# Nanobody substitutions against a Hymenobacter DUF3846 protein

The target was a DUF3846 domain-containing protein from Hymenobacter, and the sequence shown may be one domain of it.

Target sequence: MPATATTYQPQLLDPHSAEPRTVSPANGRNFRLAELYQLLDCQTVEVVRLSDELILIIDEEGKFRQPAYLNLLATYLWYQHQPQARGVDSIVGRALLCHDKQFK

Starting nanobody (VHH): QVQLQESGGGLVQPGSSLRLSCAASGFDFKLYYMHWVRQAPGKGPEWVSSISSDGDYTNYATSVKGRFSISRDNPSKTLYLQMNSLRPEDSAVYYCARARGTYFTTNVEYFAYRGQGTQVTVSS

Computed backbone of the complex, before any changes:
Amino acid sequence: MPATATTYQPQLLDPHSAEPRTVSPANGRNFRLAELYQLLDCQTVEVVRLSDELILIIDEEGKFRQPAYLNLLATYLWYQHQPQARGVDSIVGRALLCHDKQFK
Amino acid sequence: QVQLQESGGGLVQPGSSLRLSCAASGFDFKLYYMHWVRQAPGKGPEWVSSISSDGDYTNYATSVKGRFSISRDNPSKTLYLQMNSLRPEDSAVYYCARARGTYFTTNVEYFAYRGQGTQVTVSS
């Protein structure tokens, strides 16, 4: 539930875990790319926008991995904010839920 | 380097058909959703249609549904828009487009790549 970028608690959504895990950017403000690569186990990221304030950051190549694991919670959140994705597309792999301003 | 080049536009009468093509290069075409966007003079860009990477899912703006058909040929890296029963309000520059990422969107603000466009003019 975002209030501002400085108070929002980012959540790491893992396809193998039923519970989101709270994470924090190392600098206290925003995630740097190297940090995102470590959190998401990838070398390039893409953004799926949920709202003006909330985004999912995910592995840009995640759909091409074998196996690619469906991320049920991230997909559910996506459909809640962007209903046009329902039945069309799904999130795979780890996803980082954060405030738009926590990604530079 | 992502390149998209549209063709097939022209000046036609209402009720006519046109088929637009988009030649894609510089990326692995078969992995991405592709889109058509149009822009009339003095207006903002308008999403027209989208197609999934394998071609199995298509979607259309309400204003064109039933008249336009999107398709793709992944071996030739070509996107198509068949436009039937054209109306004067379909007059616009038509662009093929790709988002930066691999996930579906119809929000034109996220279409990072588009070509130079092809003009479609429908005039009585």

Numbering is sequential along each chain, with no antibody scheme applied. All structures and binding effects described here were computed rather than measured, so each should be read as a prediction.

## The site

The target's site combined strand residues E46, V48 and I58, helical residues K63, F64, W78, Q84 and A85, and loop residues E60, E61, Q82 and G87 through V92. The starting nanobody met it with L31 and Y33 in CDR1, Y57 in CDR2, and T102, Y103 and F104 in CDR3. Another CDR3 residue, Y110, reached target R49.

Each variant was made from the current lead, meaning the best design up to that point, and compared with it. Substitutions were carried forward only when a variant took the lead.

## The R49 contact and the loop around target V88

Y110H, in CDR3, left predicted binding essentially unchanged. The tyrosine had rested against target R49 and hydrogen-bonded to it, whereas histidine only grazed it. That contact therefore seemed to contribute little, and the starting design remained the current lead.

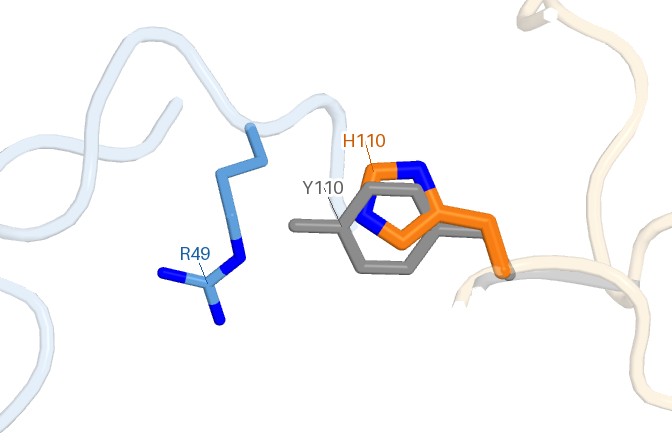
Y110H beside target R49, with the old side chain in gray, the new one in orange and the target in blue. Dashes in these pictures mark polar contacts in a single prediction; the discussion ignores those that don't recur across predictions.

Y57A, in CDR2, was predicted to weaken binding. Alanine still touched target V88, binder N59 gained a hydrogen bond to the backbone of target Q84, and binder F104 added contacts with target W78 and A85. These gains apparently did not make up for a side chain that could cover much less of the loop.

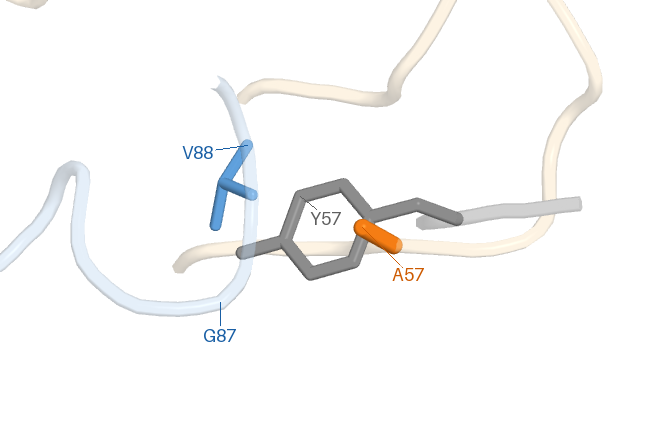
Y57A with target G87 and V88.

Predicted affinity fell sharply when Y33N in CDR1 was combined with G101Q and T102S in CDR3. Y33 had lain against target V88 and D89 and hydrogen-bonded to the V88 backbone, while asparagine scarcely reached D89. S102 kept the hydrogen bonds to target E46 but lost the backbone bond to K63 and the packing against F64. Q101 reached target V48 and the R49 backbone, where glycine had only brushed E46.

Elsewhere, binder Y103 and Y110 lost their hydrogen bonds to target V92 and R49, respectively, and binder E109 came near the similarly charged target D52. The damage could not be assigned to any one substitution.

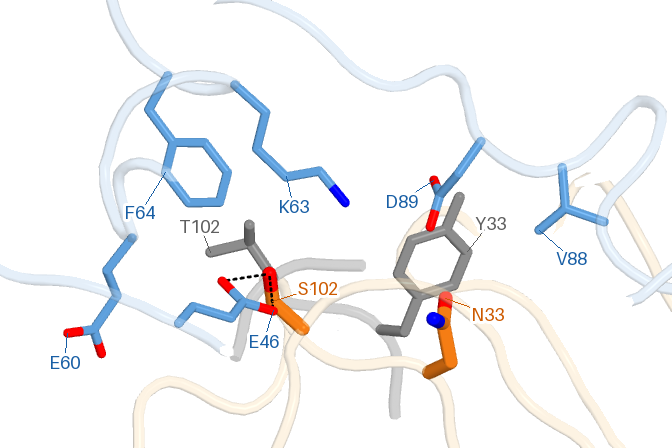
T102S and Y33N among target E46, E60, K63, F64, V88 and D89.

## The CDR3 aromatic pair

The Y103N variant ranked far worse. The tyrosine had nestled among target E46, V48, I58, K63, W78, S90 and I91, with its backbone bonded to E46 and its hydroxyl to the V92 backbone. With asparagine, the nanobody could not be placed reliably on the target. A short polar side chain probably left too much of this largely nonpolar pocket empty.

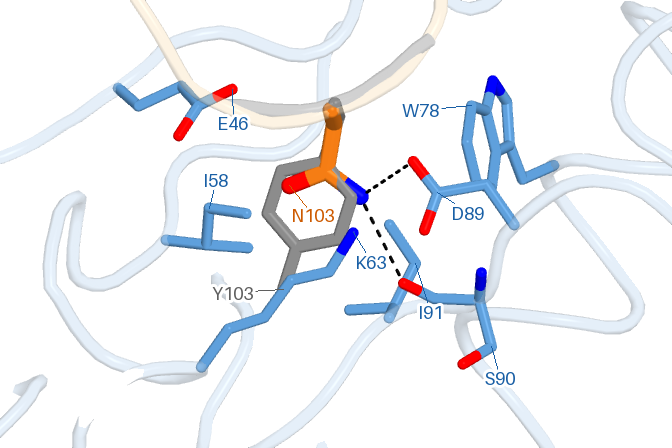
Y103N surrounded by target E46, I58, K63, W78, D89, S90 and I91.

At the neighboring position, F104S was predicted to impair binding severely. Phenylalanine had packed against target Q84, V88 and D89 while its backbone hydrogen-bonded to D89. Serine could in principle make the same backbone bond, yet no dependable complex emerged, which suggested that the ring's packing was needed.

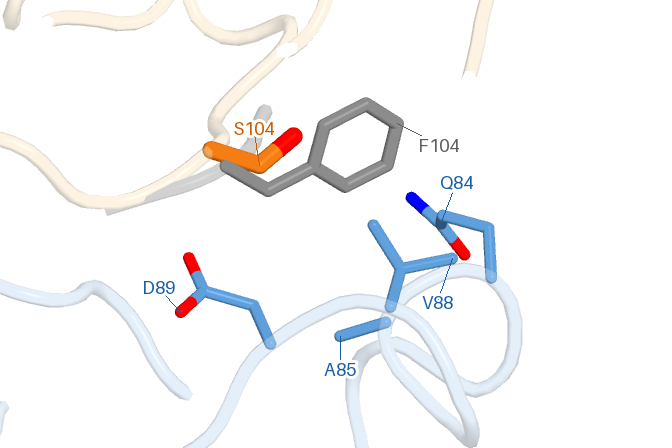
F104S with target Q84, A85, V88 and D89.

Predicted binding was about the same with F104W, so it was not kept. Tryptophan preserved the packing against target V88 and D89 and the backbone bond to D89. It gave up target Q84, however, and binder Y33 lost its hold on V88. A larger aromatic ring appeared to fit, but for no net gain.

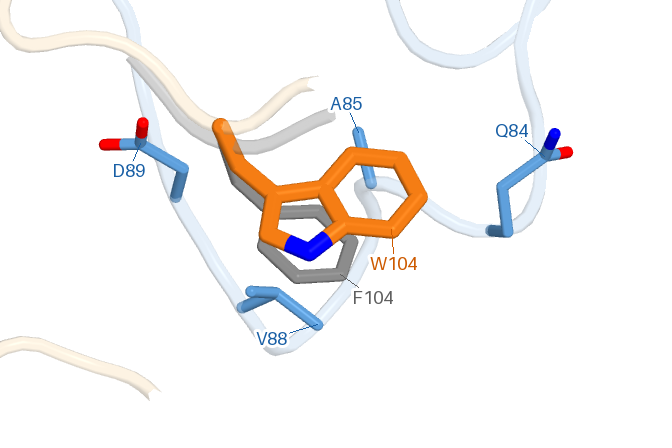
F104W next to target Q84, A85, V88 and D89.

## CDR1 against target F64 and V88

L31I reduced predicted binding. Both leucine and isoleucine lay against target F64, and binder F104 even picked up a contact with target A85. The contacts did not explain the decline.

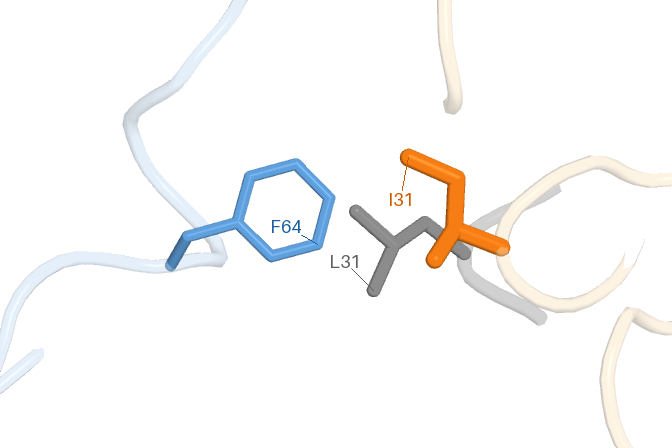
L31I beside target F64.

Y33F was predicted to strengthen binding, and this variant became the current lead. Removing the hydroxyl eliminated the hydrogen bond to the backbone of target V88, while the ring stayed against V88 and D89. The ring was probably the useful part. A hydroxyl must shed water to enter an interface, and its new hydrogen bond does not always repay that cost.

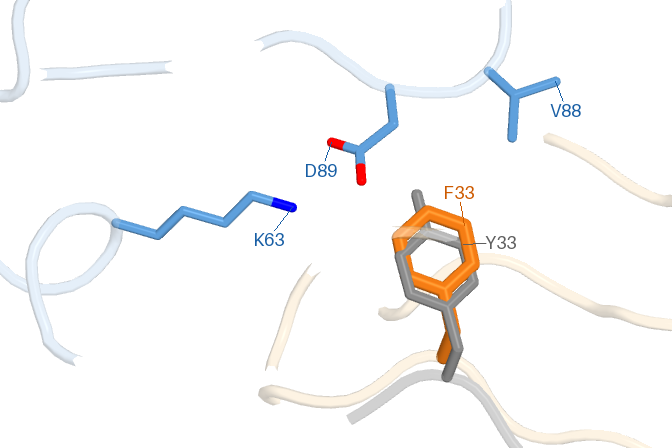
Y33F with target K63, V88 and D89.

## The CDR3 pocket and the adjoining F64 patch

Y103R, made on the lead carrying F33, ranked worse. Arginine retained packing against target V48, I58, K63, W78 and I91 and formed a salt bridge with D89. However, it lost the hydrogen bonds to target E46 and V92 and put a positive charge near K63. Binder T102 also came away from target F64, although binder Y32 and Y110 gained hydrogen bonds to target E60 and H81, respectively. The long side chain seemed to be only a partial replacement for tyrosine.

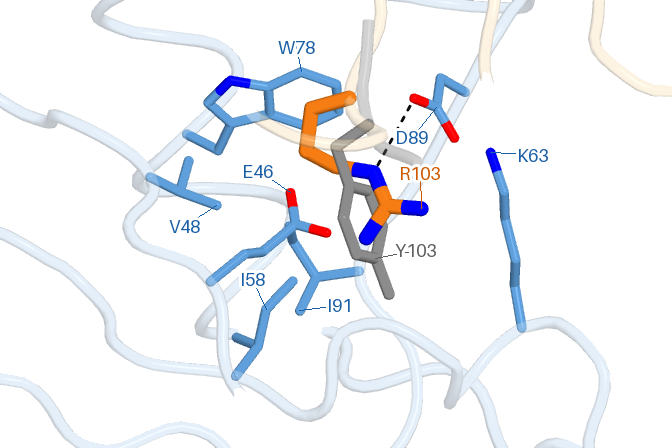
Y103R among target E46, V48, I58, K63, W78, D89 and I91.

With F104D, predicted affinity fell steeply, and the model found no reliable binding arrangement. Aspartate removed the ring that had covered target Q84, V88 and D89. It would also have placed a negative charge beside D89, a plausible further penalty.

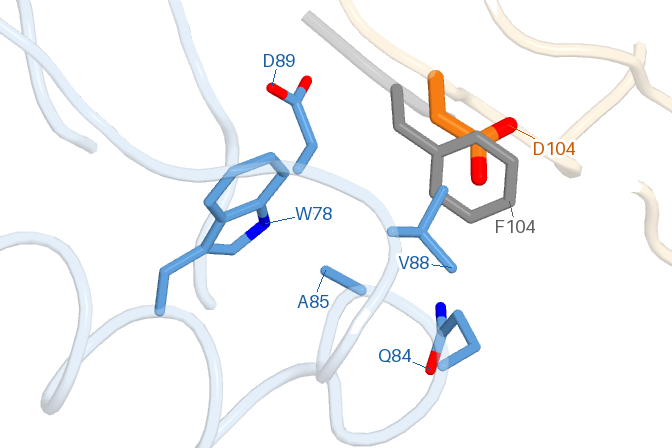
F104D laid onto the earlier design's pose, with target W78, Q84, A85, V88 and D89.

Together, the CDR3 substitutions G101Q, Y103R and F104M were predicted to weaken binding greatly. The complex was too uncertain for new contacts to be read. Both aromatic rings were gone, along with the flexible glycine near target E46. Y103R alone had been less harmful, so the other changes probably added to the loss, although their shares could not be separated.

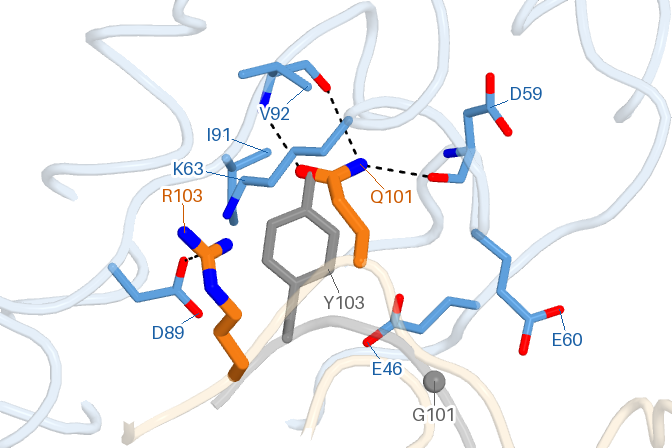
Y103R and G101Q with target E46, D59, E60, K63, D89, I91 and V92.

A variant with L31H in CDR1 and R100K and G101D in CDR3 ranked far worse and had no trustworthy placement. In the current lead, L31 lay against target F64, while R100 and G101 only brushed target E60 and E46, respectively. Aspartate near E46 might have caused repulsion, or losing glycine might have strained the loop, but neither effect was tested alone.

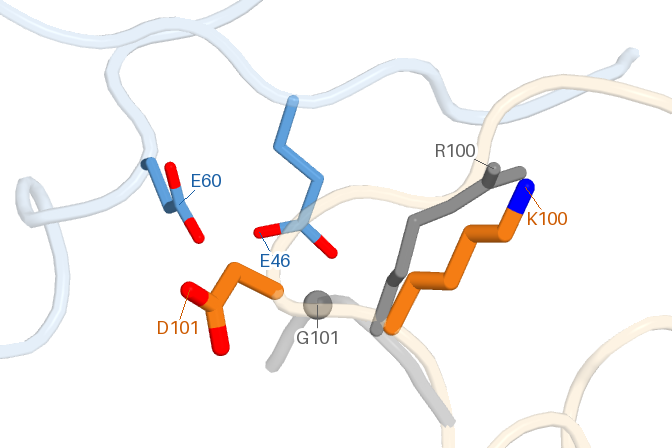
G101D and R100K laid onto the earlier design's pose, near target E46 and E60.

L31S made no appreciable difference to predicted binding and was not carried forward. Serine still touched target F64, although binder T102 lost its hydrogen bonds to target E46. Position 31 apparently did not require a large hydrophobic side chain.

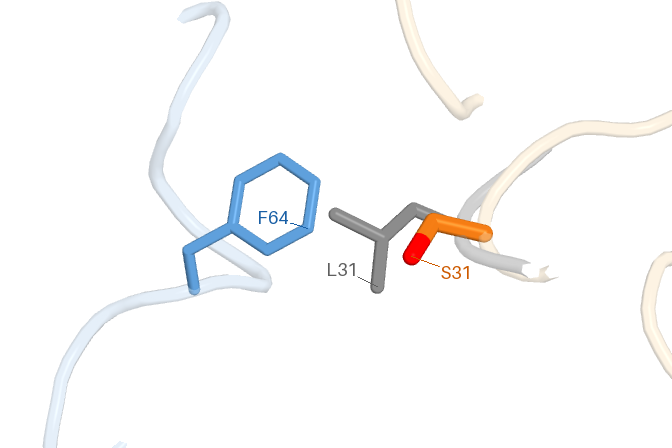
L31S next to target F64.

Predicted binding was greatly reduced by the combination of L31F, T102I and Y103F, which yielded no convincing complex. T102I removed the hydroxyl that had bonded to target E46, Y103F removed the one that had bonded to the target V92 backbone, and L31F added bulk beside target F64. Lost polar contacts or crowding could have been responsible, and the variant did not distinguish between them.

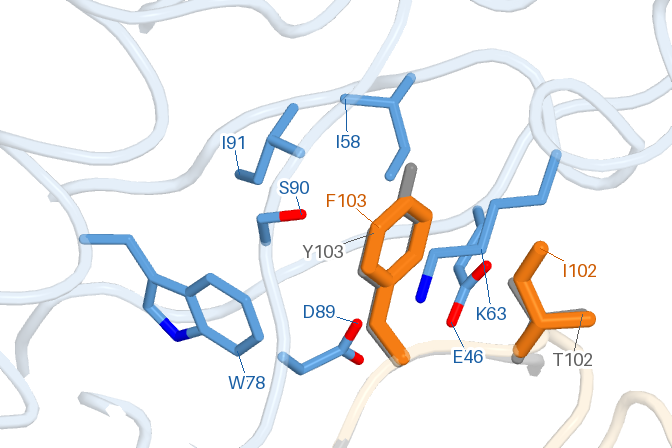
Y103F and T102I among target E46, I58, K63, W78, D89, S90 and I91.

## The CDR3 base and the V88 loop

The A112P variant ranked about level with the current lead, which stayed in place. Neither alanine nor proline made a lasting contact with the target from this position near the end of CDR3. The backbone there seemed to tolerate proline's restricted geometry.

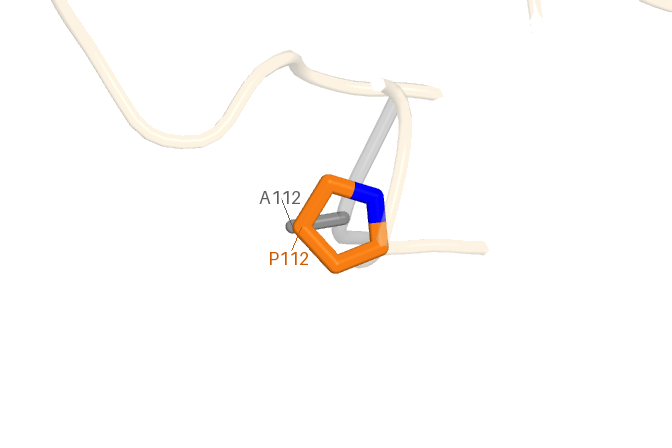
A112P, with no target residue close enough to be drawn.

F104K was predicted to impair binding heavily, leaving the nanobody without a well-defined position. Lysine might have been expected to pair with target D89, but it offered no flat surface to lay against V88. Taken with the serine, aspartate and tryptophan variants, this pointed to a need for aromatic bulk that neither charge could replace.

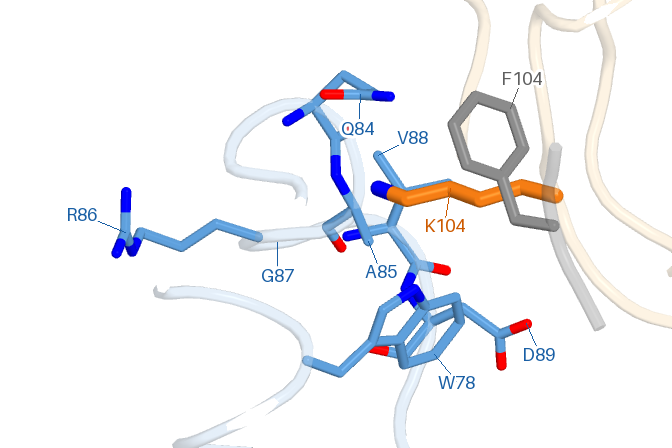
F104K laid onto the earlier design's pose, with target W78, Q84, A85, R86, G87, V88 and D89.

Predicted affinity rose with Y57K in CDR2, which joined Y33F in the current lead. Lysine lay against target G87 and V88, just as tyrosine had, so the contacts alone did not account for the gain. Its long hydrocarbon stem may have preserved coverage that alanine could not, and its charge may have suited a loop containing D89, although no salt bridge was seen.

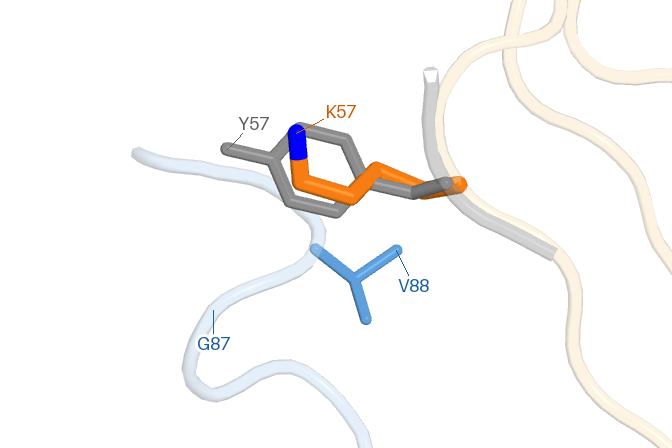
Y57K beside target G87 and V88.

## The edges of the site

L31R, in CDR1, was predicted to improve binding and was added to the current lead. Arginine packed against target F64 as leucine had, with no new contact evident at this stage. Attraction to the nearby acidic target residues E60 and E61 was a possible reason.

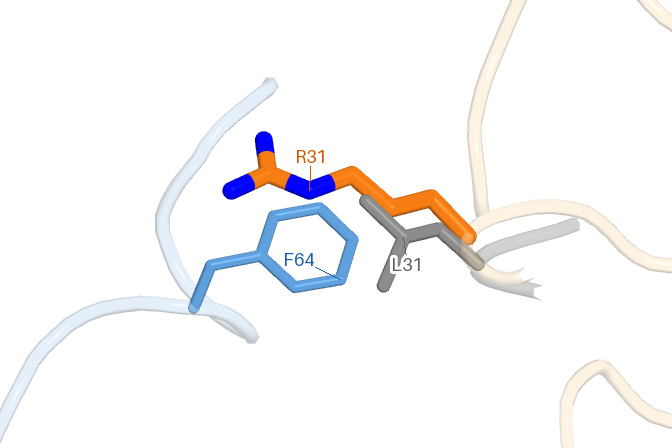
L31R with target F64.

The CDR3 combination of T106P, Y110D and A112P ranked better, and all three were retained. P106 packed against target Q82 and Q84, where threonine had only skimmed Q84. D110 gave up the tyrosine's contacts with target R49, P112 had no stable contact, and binder N59 gained packing against target V88. The added packing or a stiffer loop could explain the improvement, but no substitution could be credited individually. A112P had been neutral alone on an earlier lead.

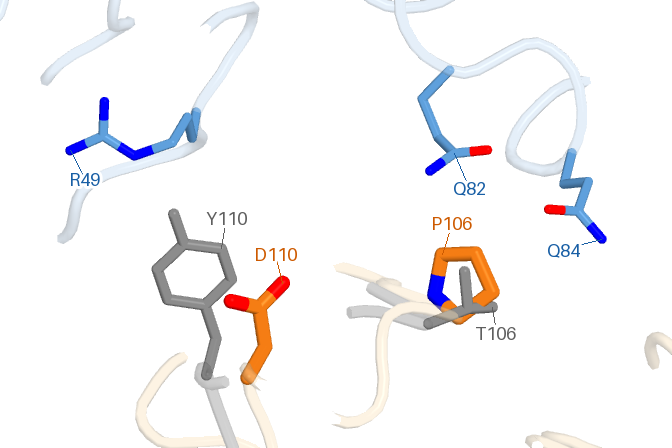
T106P and Y110D with target R49, Q82 and Q84.

## The whole interface

The best design overall carried L31R, Y33F, Y57K, T106P, Y110D and A112P. It ranked far better than the starting nanobody, and its interface was modeled with confidence.

Final sequence: QVQLQESGGGLVQPGSSLRLSCAASGFDFKRYFMHWVRQAPGKGPEWVSSISSDGDKTNYATSVKGRFSISRDNPSKTLYLQMNSLRPEDSAVYYCARARGTYFTPNVEDFPYRGQGTQVTVSS

In this model, binder R31 formed a salt bridge with target E61 while staying against F64, and binder N59 hydrogen-bonded to the backbone of target Q84. Binder T102 and Y103 kept their original contacts, and F104 lay against target W78, Q84, A85, V88 and D89.

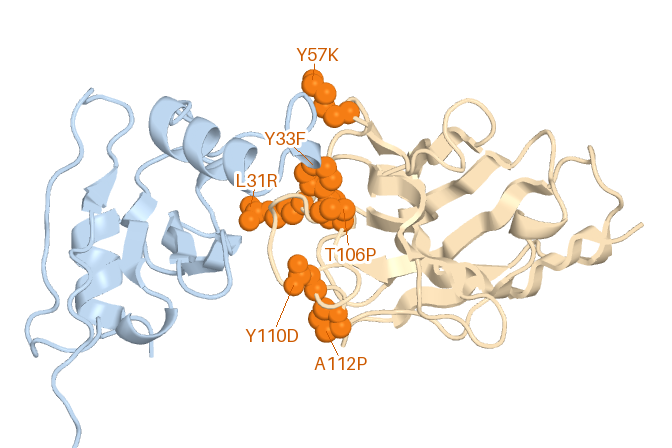
The whole final complex, with the target in pale blue, the binder in pale orange and side chains that differ from the start as orange spheres.

## What the target wants from a binder

The predictions favored an interface carried by binder Y103 and F104. Position 103 was best served by tyrosine, which filled the pocket lined by target V48, I58, W78 and I91 and bonded to the V92 backbone. Position 104 called for an aromatic ring against target V88 and D89, with phenylalanine and tryptophan about equal. Keeping binder G101 and T102 was the safer choice, although they were only ever changed alongside other residues.

Around that core, the predictions favored phenylalanine at binder position 33, lysine at 57 against target G87 and V88, and arginine at 31 near target E61 and F64. Prolines at 106 and 112 with aspartate at 110 were favored as a set, and the contact with target R49 appeared dispensable. The changes to avoid were alanine at 57, isoleucine at 31 and, above all, small polar or charged side chains in place of the rings at 103 and 104.